# Mutating an antibody Fv against a Myxococcota DUF2846 protein

A loop arginine stands out at this site on the target, a DUF2846 domain-containing protein from Myxococcota. In the starting antibody Fv, the heavy chain forms a salt bridge with it while the light chain offers it backbone hydrogen bonds. All structures and binding effects here are predicted, not measured.

Target sequence: MRLRVSFEKPGFFLNAPRLLVRLDGRTLFDGSFKEGFDVSLDVQPGRHVIETFIGPRPDFARTQRIELALTTEGGYRDVPAVEARLRYSRLTGNFERKASLSTRV

Starting Fv: VH: QVQLVQSGAEVKKPGASVKVSCKASGYTFPDDLMHWVRQAPGQGLEWMGYINLGSGLAKYAQNFQDRVTMTRDTSISTAYMELSRLRSDDTAVYYCARENPELGIQAFPYWGQGTTVTVSS VL: DIVMSQSPSSLSASVGDRVTITCKSSQSDNLVVVSFTQYAWYQQKPGKSPKLLIYWTSTRFSGVPDRFSGSGSGTDFTLTISSLQPEDFATYYCQQSDDDSTFGQGTKLEIK

Predicted structure:
Amino acid sequence: MRLRVSFEKPGFFLNAPRLLVRLDGRTLFDGSFKEGFDVSLDVQPGRHVIETFIGPRPDFARTQRIELALTTEGGYRDVPAVEARLRYSRLTGNFERKASLSTRV
Amino acid sequence: QVQLVQSGAEVKKPGASVKVSCKASGYTFPDDLMHWVRQAPGQGLEWMGYINLGSGLAKYAQNFQDRVTMTRDTSISTAYMELSRLRSDDTAVYYCARENPELGIQAFPYWGQGTTVTVSS
Amino acid sequence: DIVMSQSPSSLSASVGDRVTITCKSSQSDNLVVVSFTQYAWYQQKPGKSPKLLIYWTSTRFSGVPDRFSGSGSGTDFTLTISSLQPEDFATYYCQQSDDDSTFGQGTKLEIK
Repeated sequence: MRLRVSFEKPGFFLNAPRLLVRLDGRTLFDGSFKEGFDVSLDVQPGRHVIETFIGPRPDFARTQRIELALTTEGGYRDVPAVEARLRYSRLTGNFERKASLSTRV
Repeated sequence: QVQLVQSGAEVKKPGASVKVSCKASGYTFPDDLMHWVRQAPGQGLEWMGYINLGSGLAKYAQNFQDRVTMTRDTSISTAYMELSRLRSDDTAVYYCARENPELGIQAFPYWGQGTTVTVSS
Repeated sequence: DIVMSQSPSSLSASVGDRVTITCKSSQSDNLVVVSFTQYAWYQQKPGKSPKLLIYWTSTRFSGVPDRFSGSGSGTDFTLTISSLQPEDFATYYCQQSDDDSTFGQGTKLEIK
């Protein structure tokens, strides 16, 4: 099935910290937090882990673990694509522990 | 190595306020979250809210929204929780608990020793 | 608002017993795609601060004996002590670790 992982380009930030994003240990994005990102890939149904790391190299100041359960069962038939939008909280200074999820088709 | 040392026990009358301090040592990190959790005698743990030690922004549990204030002083690595308009059912042990965003644990590995607050006539 | 229901409220068991404590969330799990809330488990002895046992639902915290294990599926999460020891006399709390933390009401474990 197709998984899209994204983070919408944030508003103004004085500094541009590094953002590293992994899915199941594989790097999806490594660049500037201010740029956002949008990556799509094929994955198997089941449990997946998104990890985010914000901060200067080599040490990251903030990490987050976001777990997904991706299935073709339930209320939808033929769910070929899922979008997971990551959301940043200025209150915590970190990504939220849950992604905003949507399905297509 | 992370230690959280809280201020001493307090005895208060109804209608007063109490301010509990929690000093962190061993490591100072500006974006750490300090949570506050209380426990009435013989009761369970009740989450009160947190403060981001770096930004000073706080989020309070709904039950405490209008009576609690959380602050910090980064120069001495100390967080504060103030509860106003005290009632007898505010008698509890008050804990600070640290959540480190860099660890990603999503739980409280470090707790203060607790501060007993007694509210009585 | 998520309600955490912990059971049993108290439990009496013998040394060497296998003990299971359950925590339930009021969240629905009927969705095709979900992002999980993670669970933690704490041990608290009388007069002491809580100690973290399990985080991320099933990961033991550093120094926690391997007789403690956590598991979960959907809205049902468990803490298991595979062989109860005398030092395991305590109260146990589950915690949902969303943006707002929520604790279960606790399970008091007494050793016969």

Numbering is sequential along each chain. Antibody residues are marked heavy or light, and unmarked residues belong to the target. Each candidate is built on the baseline, the best design so far.

## Heavy p.Ala58Val + light p.Gln38Arg

The Fv with these mutations should bind less avidly than the baseline. Light Gln38 hydrogen-bonds to Glu67, while heavy Ala58 only grazes Leu91. Arginine could in principle pair with the glutamate, but the candidate has no reliable placement, so the cause stays open.

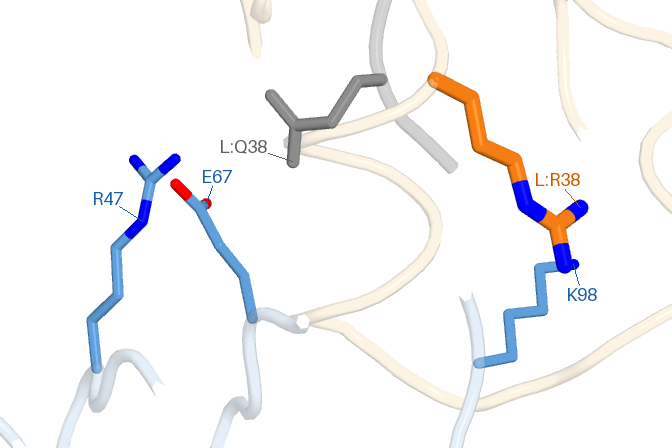
Light p.Gln38Arg is overlaid on the baseline pose, with the old side chain gray, the new one orange, and target Arg47, Glu67 and Lys98 blue. Only one of the repeated predictions is pictured each time, with dashes for its possible hydrogen bonds; the discussion ignores those that don't recur across predictions.

## Heavy p.Pro101Leu + heavy p.Gln106Leu

This candidate underperforms the baseline in predicted binding. In CDR-H3, heavy Pro101 rests against Arg62 and pairs backbones with Thr63. Heavy Gln106 lies against Arg97 and hydrogen-bonds to Gln64 and the Arg65 backbone. A leucine side chain cannot make those bonds, a plausible cost, although the new geometry is uncertain.

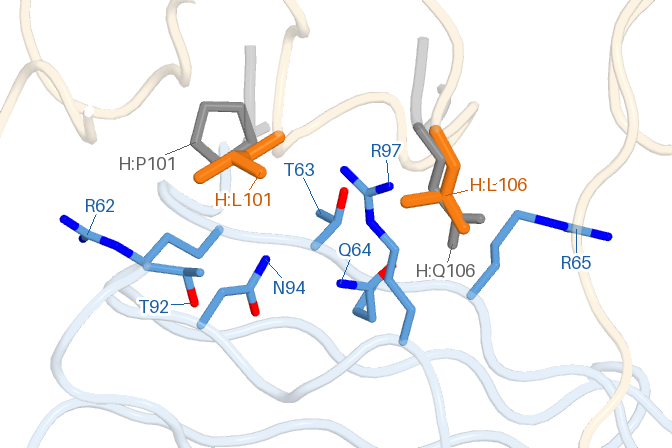
Heavy p.Pro101Leu + heavy p.Gln106Leu appear with target Arg62, Thr63, Gln64 and Arg97.

## Heavy p.Asp31Trp + light p.Ser97Glu

These mutations yield an Fv expected to grip about as firmly as the baseline, and are not kept. Heavy Trp31 trades a salt bridge to Arg62 for packing and a backbone hydrogen bond. Light Glu97 retains its position's backbone bond to Arg97. The salt bridge thus seems replaceable.

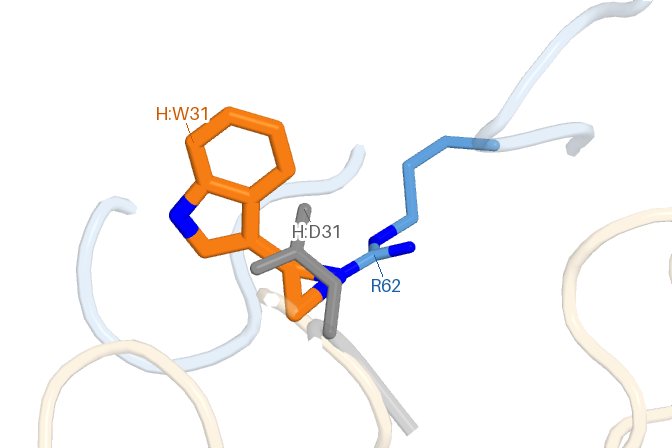
Heavy p.Asp31Trp is shown beside target Arg62.

## Light p.Ser35Asp + light p.Trp56Glu

Predicted affinity for this pair is compromised. Light Ser35 bonds to the backbones of Glu67 and Ala99 and touches Lys98 and Leu101, while light Trp56 in CDR-L2 leans on Arg65. No dependable pose emerges. Partly burying a charge, or losing the aromatic face, may outweigh any attraction to the basic residues.

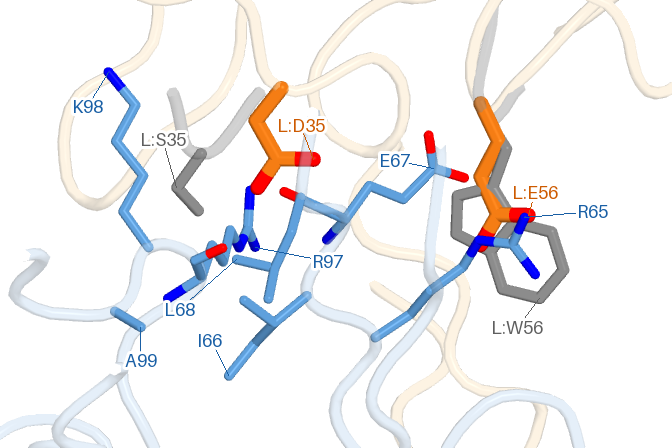
Light p.Ser35Asp + light p.Trp56Glu are overlaid on the baseline pose near target Arg65, Glu67 and Lys98.

## Heavy p.Leu57Met + light p.Trp56Asp

Against the baseline, this candidate is predicted to bind more weakly. Heavy Leu57 originally meets Leu91, and the new contacts cannot be assigned. An acid again replaces the tryptophan beside Arg65, suggesting that charge is a poor substitute for a broad ring, though neither pair isolates that change.

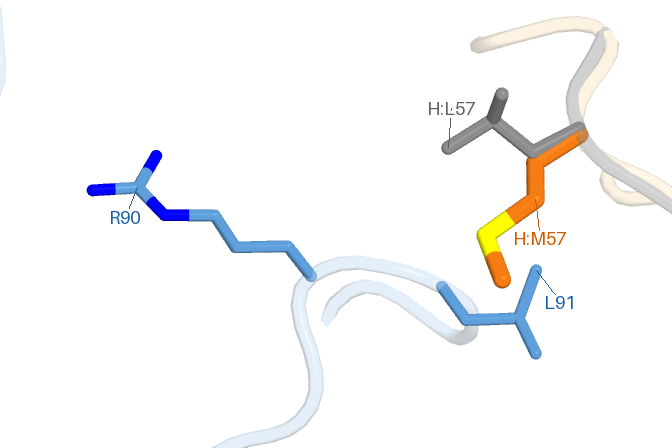
Heavy p.Leu57Met is overlaid on the baseline pose by target Arg90 and Leu91.

## Heavy p.Gln106Asn + light p.Ser35Gln

The Fv with these mutations should bind more avidly, and becomes the baseline. The shorter heavy Asn106 keeps the Gln64 hydrogen bond and exchanges the one to the Arg65 backbone for one to Arg97. Light Gln35 gives up the Glu67 backbone bond but reaches Ile66 and Leu68. Nearby, light Gln38 switches its bond from Glu67 to the Arg65 backbone. Either amide may now have a better-fitting length.

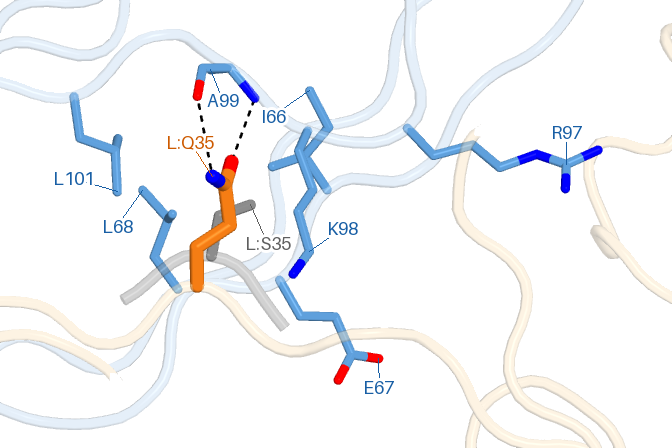
Light p.Ser35Gln appears among target Ile66, Leu68, Lys98, Ala99 and Leu101.

## Heavy p.Pro101Leu + light p.Phe36Leu

This candidate outperforms the baseline in modelled binding, and both mutations carry forward. Heavy Leu101 preserves the proline's contacts and adds packing against Thr92. Light Leu36 meets the same residues as the phenylalanine and still pairs backbones with Glu67. The added packing may help, but credit cannot be divided. The earlier setback with heavy Leu101 probably reflects its partner mutation or its background.

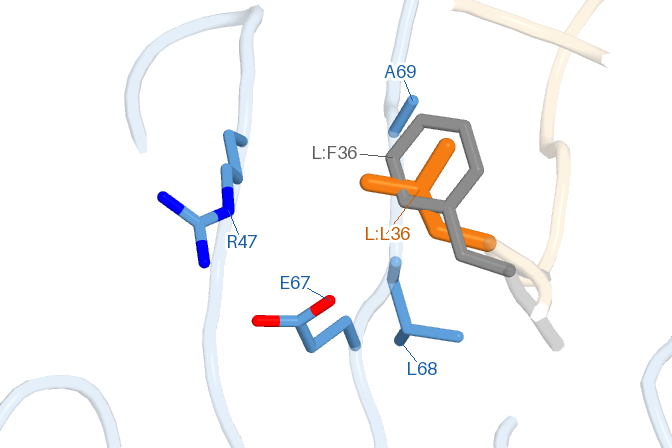
Light p.Phe36Leu is shown with target Arg47, Glu67, Leu68 and Ala69.

## Light p.Val32Ser + light p.Trp56Glu

These mutations yield an Fv expected to grip far less firmly than the baseline. Light Val32 pairs backbones with Thr71 and sits against Thr103. Serine offers less nonpolar surface and favors an extended backbone less, while the ring beside Arg65 disappears again. Both losses could matter, but the complex is too uncertain to tell.

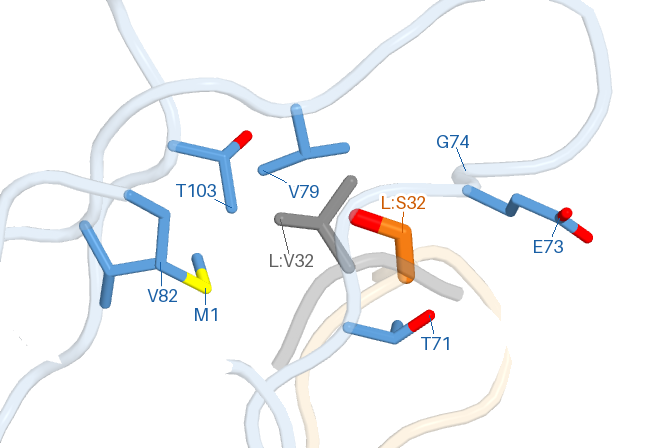
Light p.Val32Ser appears near target Thr71, Val82 and Thr103.

## Light p.Thr37Ser + light p.Gln38Thr

Predicted affinity for this pair is improved, making it the baseline. Light Thr37 has no stable contact, whereas light Ser37 hydrogen-bonds to the backbones of Arg65 and Glu67. Light Thr38 leaves Arg65 and settles against Arg97 and Lys98. The smaller neighbors appear to share the work, one engaging the target's strand and the other its loop.

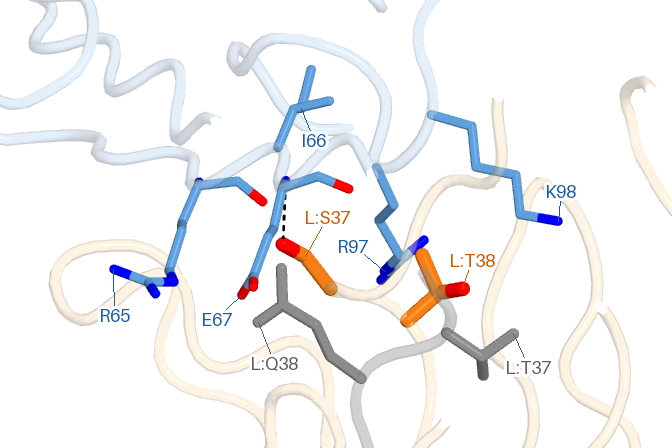
Light p.Thr37Ser + light p.Gln38Thr are shown with target Arg65, Glu67, Arg97 and Lys98.

## Heavy p.Ala58Ser + light p.Asp98Phe

Against the baseline, this candidate is predicted to bind much more weakly. Light Asp98 in CDR-L3 lies against Lys98 and bonds through its backbone to Arg97, whereas heavy Ala58 is peripheral. A bulky hydrophobe plausibly suits this basic patch less than an acid, though no trustworthy pose confirms it.

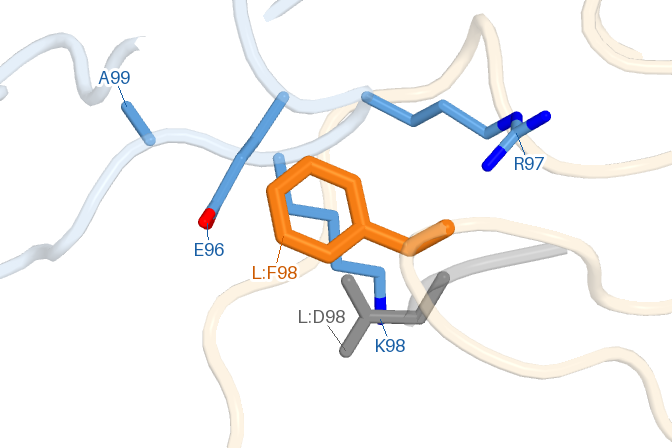
Light p.Asp98Phe is overlaid on the baseline pose beside target Glu96, Arg97 and Lys98.

## Heavy p.Ala58Ile + light p.Gln35His

The Fv with these mutations should bind less avidly than the baseline. Heavy Ile58 still only brushes Leu91, and light His35 reproduces the glutamine's packing and its bond to the Ala99 backbone. The contacts do not explain the decline.

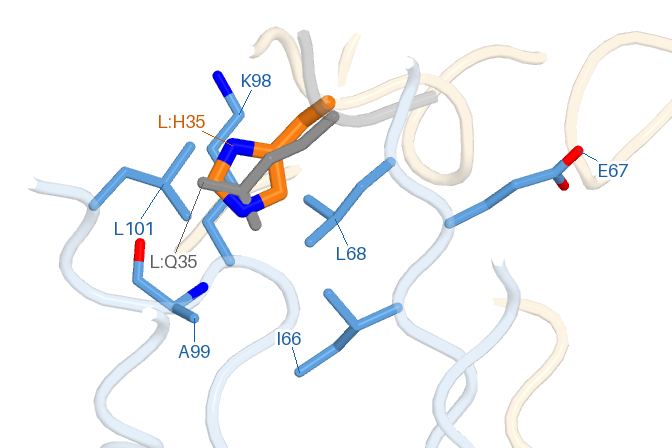
Light p.Gln35His appears among target Leu68, Lys98, Ala99 and Leu101.

## Heavy p.Glu102Met + light p.Ser37Ile

This candidate underperforms the baseline in computed binding. Heavy Met102 keeps the glutamate's contacts and adds backbone pairing with Ala61. Light Ile37, lacking a hydroxyl, loses the bonds to Arg65 and Glu67, and the salt bridge from heavy Glu99 to Arg97 also goes. These polar losses probably outweigh the gains, which include a bridge from light Asp98 to Lys98.

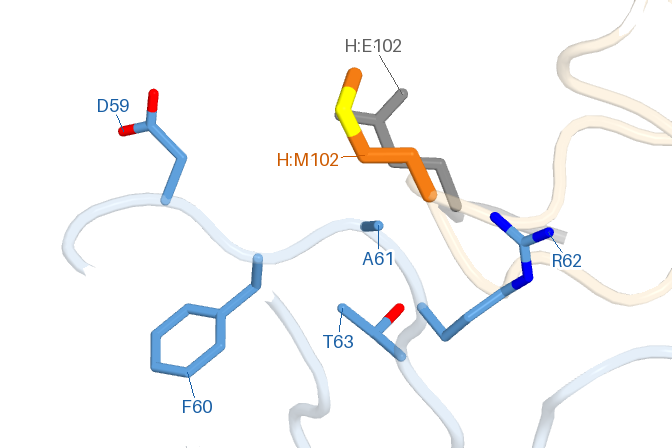
Heavy p.Glu102Met is shown with target Phe60, Ala61, Arg62 and Thr63.

## Light p.Gln35Ser + light p.Thr38Val

These mutations yield an Fv expected to grip far less firmly than the baseline. Light Ser35 touches only Lys98, giving up Leu68, Ala99 and Leu101. Light Val38 packs as the threonine does. The contacts point to the shortened side chain at light 35, although losing the threonine hydroxyl may contribute.

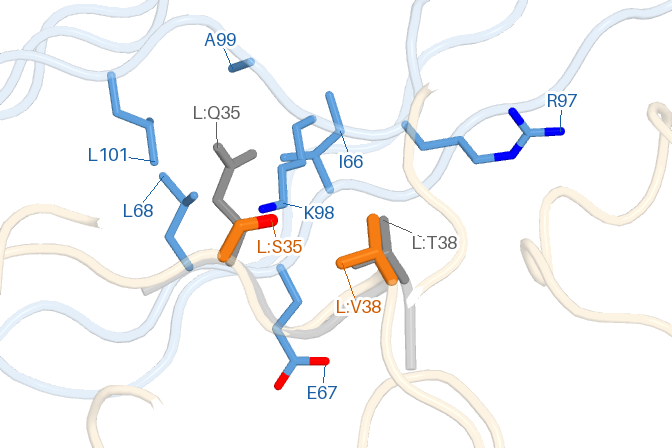
Light p.Gln35Ser + light p.Thr38Val appear with target Leu68, Arg97, Lys98, Ala99 and Leu101.

## Heavy p.Gly104Ala + light p.Ser37Ala

Predicted affinity for this pair is compromised. Heavy Ala104 keeps its backbone bond to Thr63 and adds packing against Thr63 and Gln64, but neighboring heavy Leu103 loses its own Thr63 bond. Light Ala37 makes no lasting contact. The missing serine hydroxyl is again a suspect, as is reduced flexibility in CDR-H3.

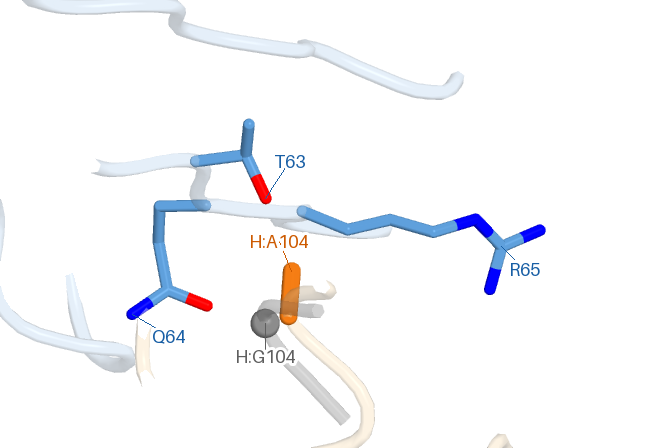
Heavy p.Gly104Ala is shown beside target Thr63, Gln64 and Arg65.

## Light p.Leu31Lys + light p.Asp99His

This candidate and the baseline are predicted to bind about equally, so the baseline stays. Light 31 only skims the target with either side chain. Light His99 replaces a like-charge approach to Glu96 with packing, while light Asn30 loses its hydrogen bond to Thr103. These effects may be small or may cancel.

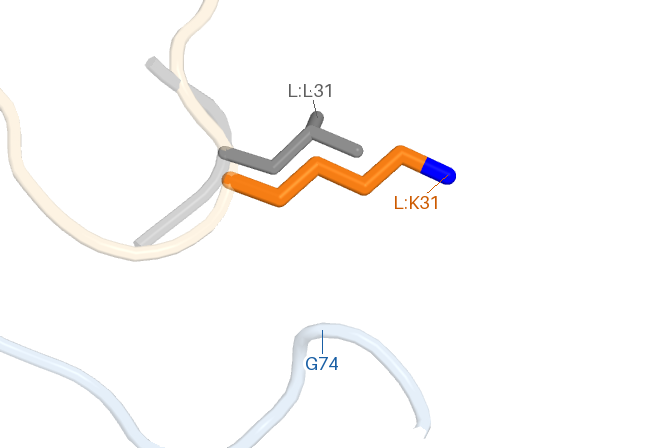
Light p.Leu31Lys appears near target Gly74.

## Heavy p.Pro101Leu + p.Gln106Asn with light p.Ser35Gln + p.Phe36Leu + p.Thr37Ser + p.Gln38Thr

This combination is the best design overall. Its predicted binding is far better than that of the starting Fv, and its interface is modelled with moderate confidence.

Final Fv: VH: QVQLVQSGAEVKKPGASVKVSCKASGYTFPDDLMHWVRQAPGQGLEWMGYINLGSGLAKYAQNFQDRVTMTRDTSISTAYMELSRLRSDDTAVYYCARENLELGINAFPYWGQGTTVTVSS VL: DIVMSQSPSSLSASVGDRVTITCKSSQSDNLVVVQLSTYAWYQQKPGKSPKLLIYWTSTRFSGVPDRFSGSGSGTDFTLTISSLQPEDFATYYCQQSDDDSTFGQGTKLEIK

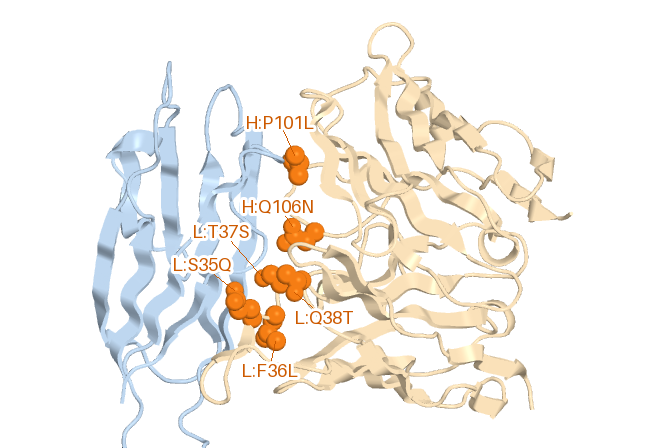
The whole final complex shows the target in pale blue and the Fv in pale orange, with side chains that differ from the start as orange spheres.

The predictions favor backbone pairing along the target's strand: light 32, 34 and 36 with Thr71, Ala69 and Glu67, and heavy 101 with Thr63. Side-chain preferences are inferences, since the mutations come in pairs.

In CDR-L1, the favored residues are valine at light 32, a glutamine that reaches Leu68 and Ala99 at light 35, leucine at light 36, and small hydroxyl-bearing side chains at light 37 and 38. In CDR-H3, they are leucine at heavy 101 against Arg62 and Thr92, glycine at heavy 104, and a short amide at heavy 106. Heavy Glu99 and light Asp98 complement Arg97 and Lys98.

The same predictions argue against an acid in place of light Trp56, a nonpolar residue at light 37, shortening light Gln35, and an aromatic ring in place of light Asp98.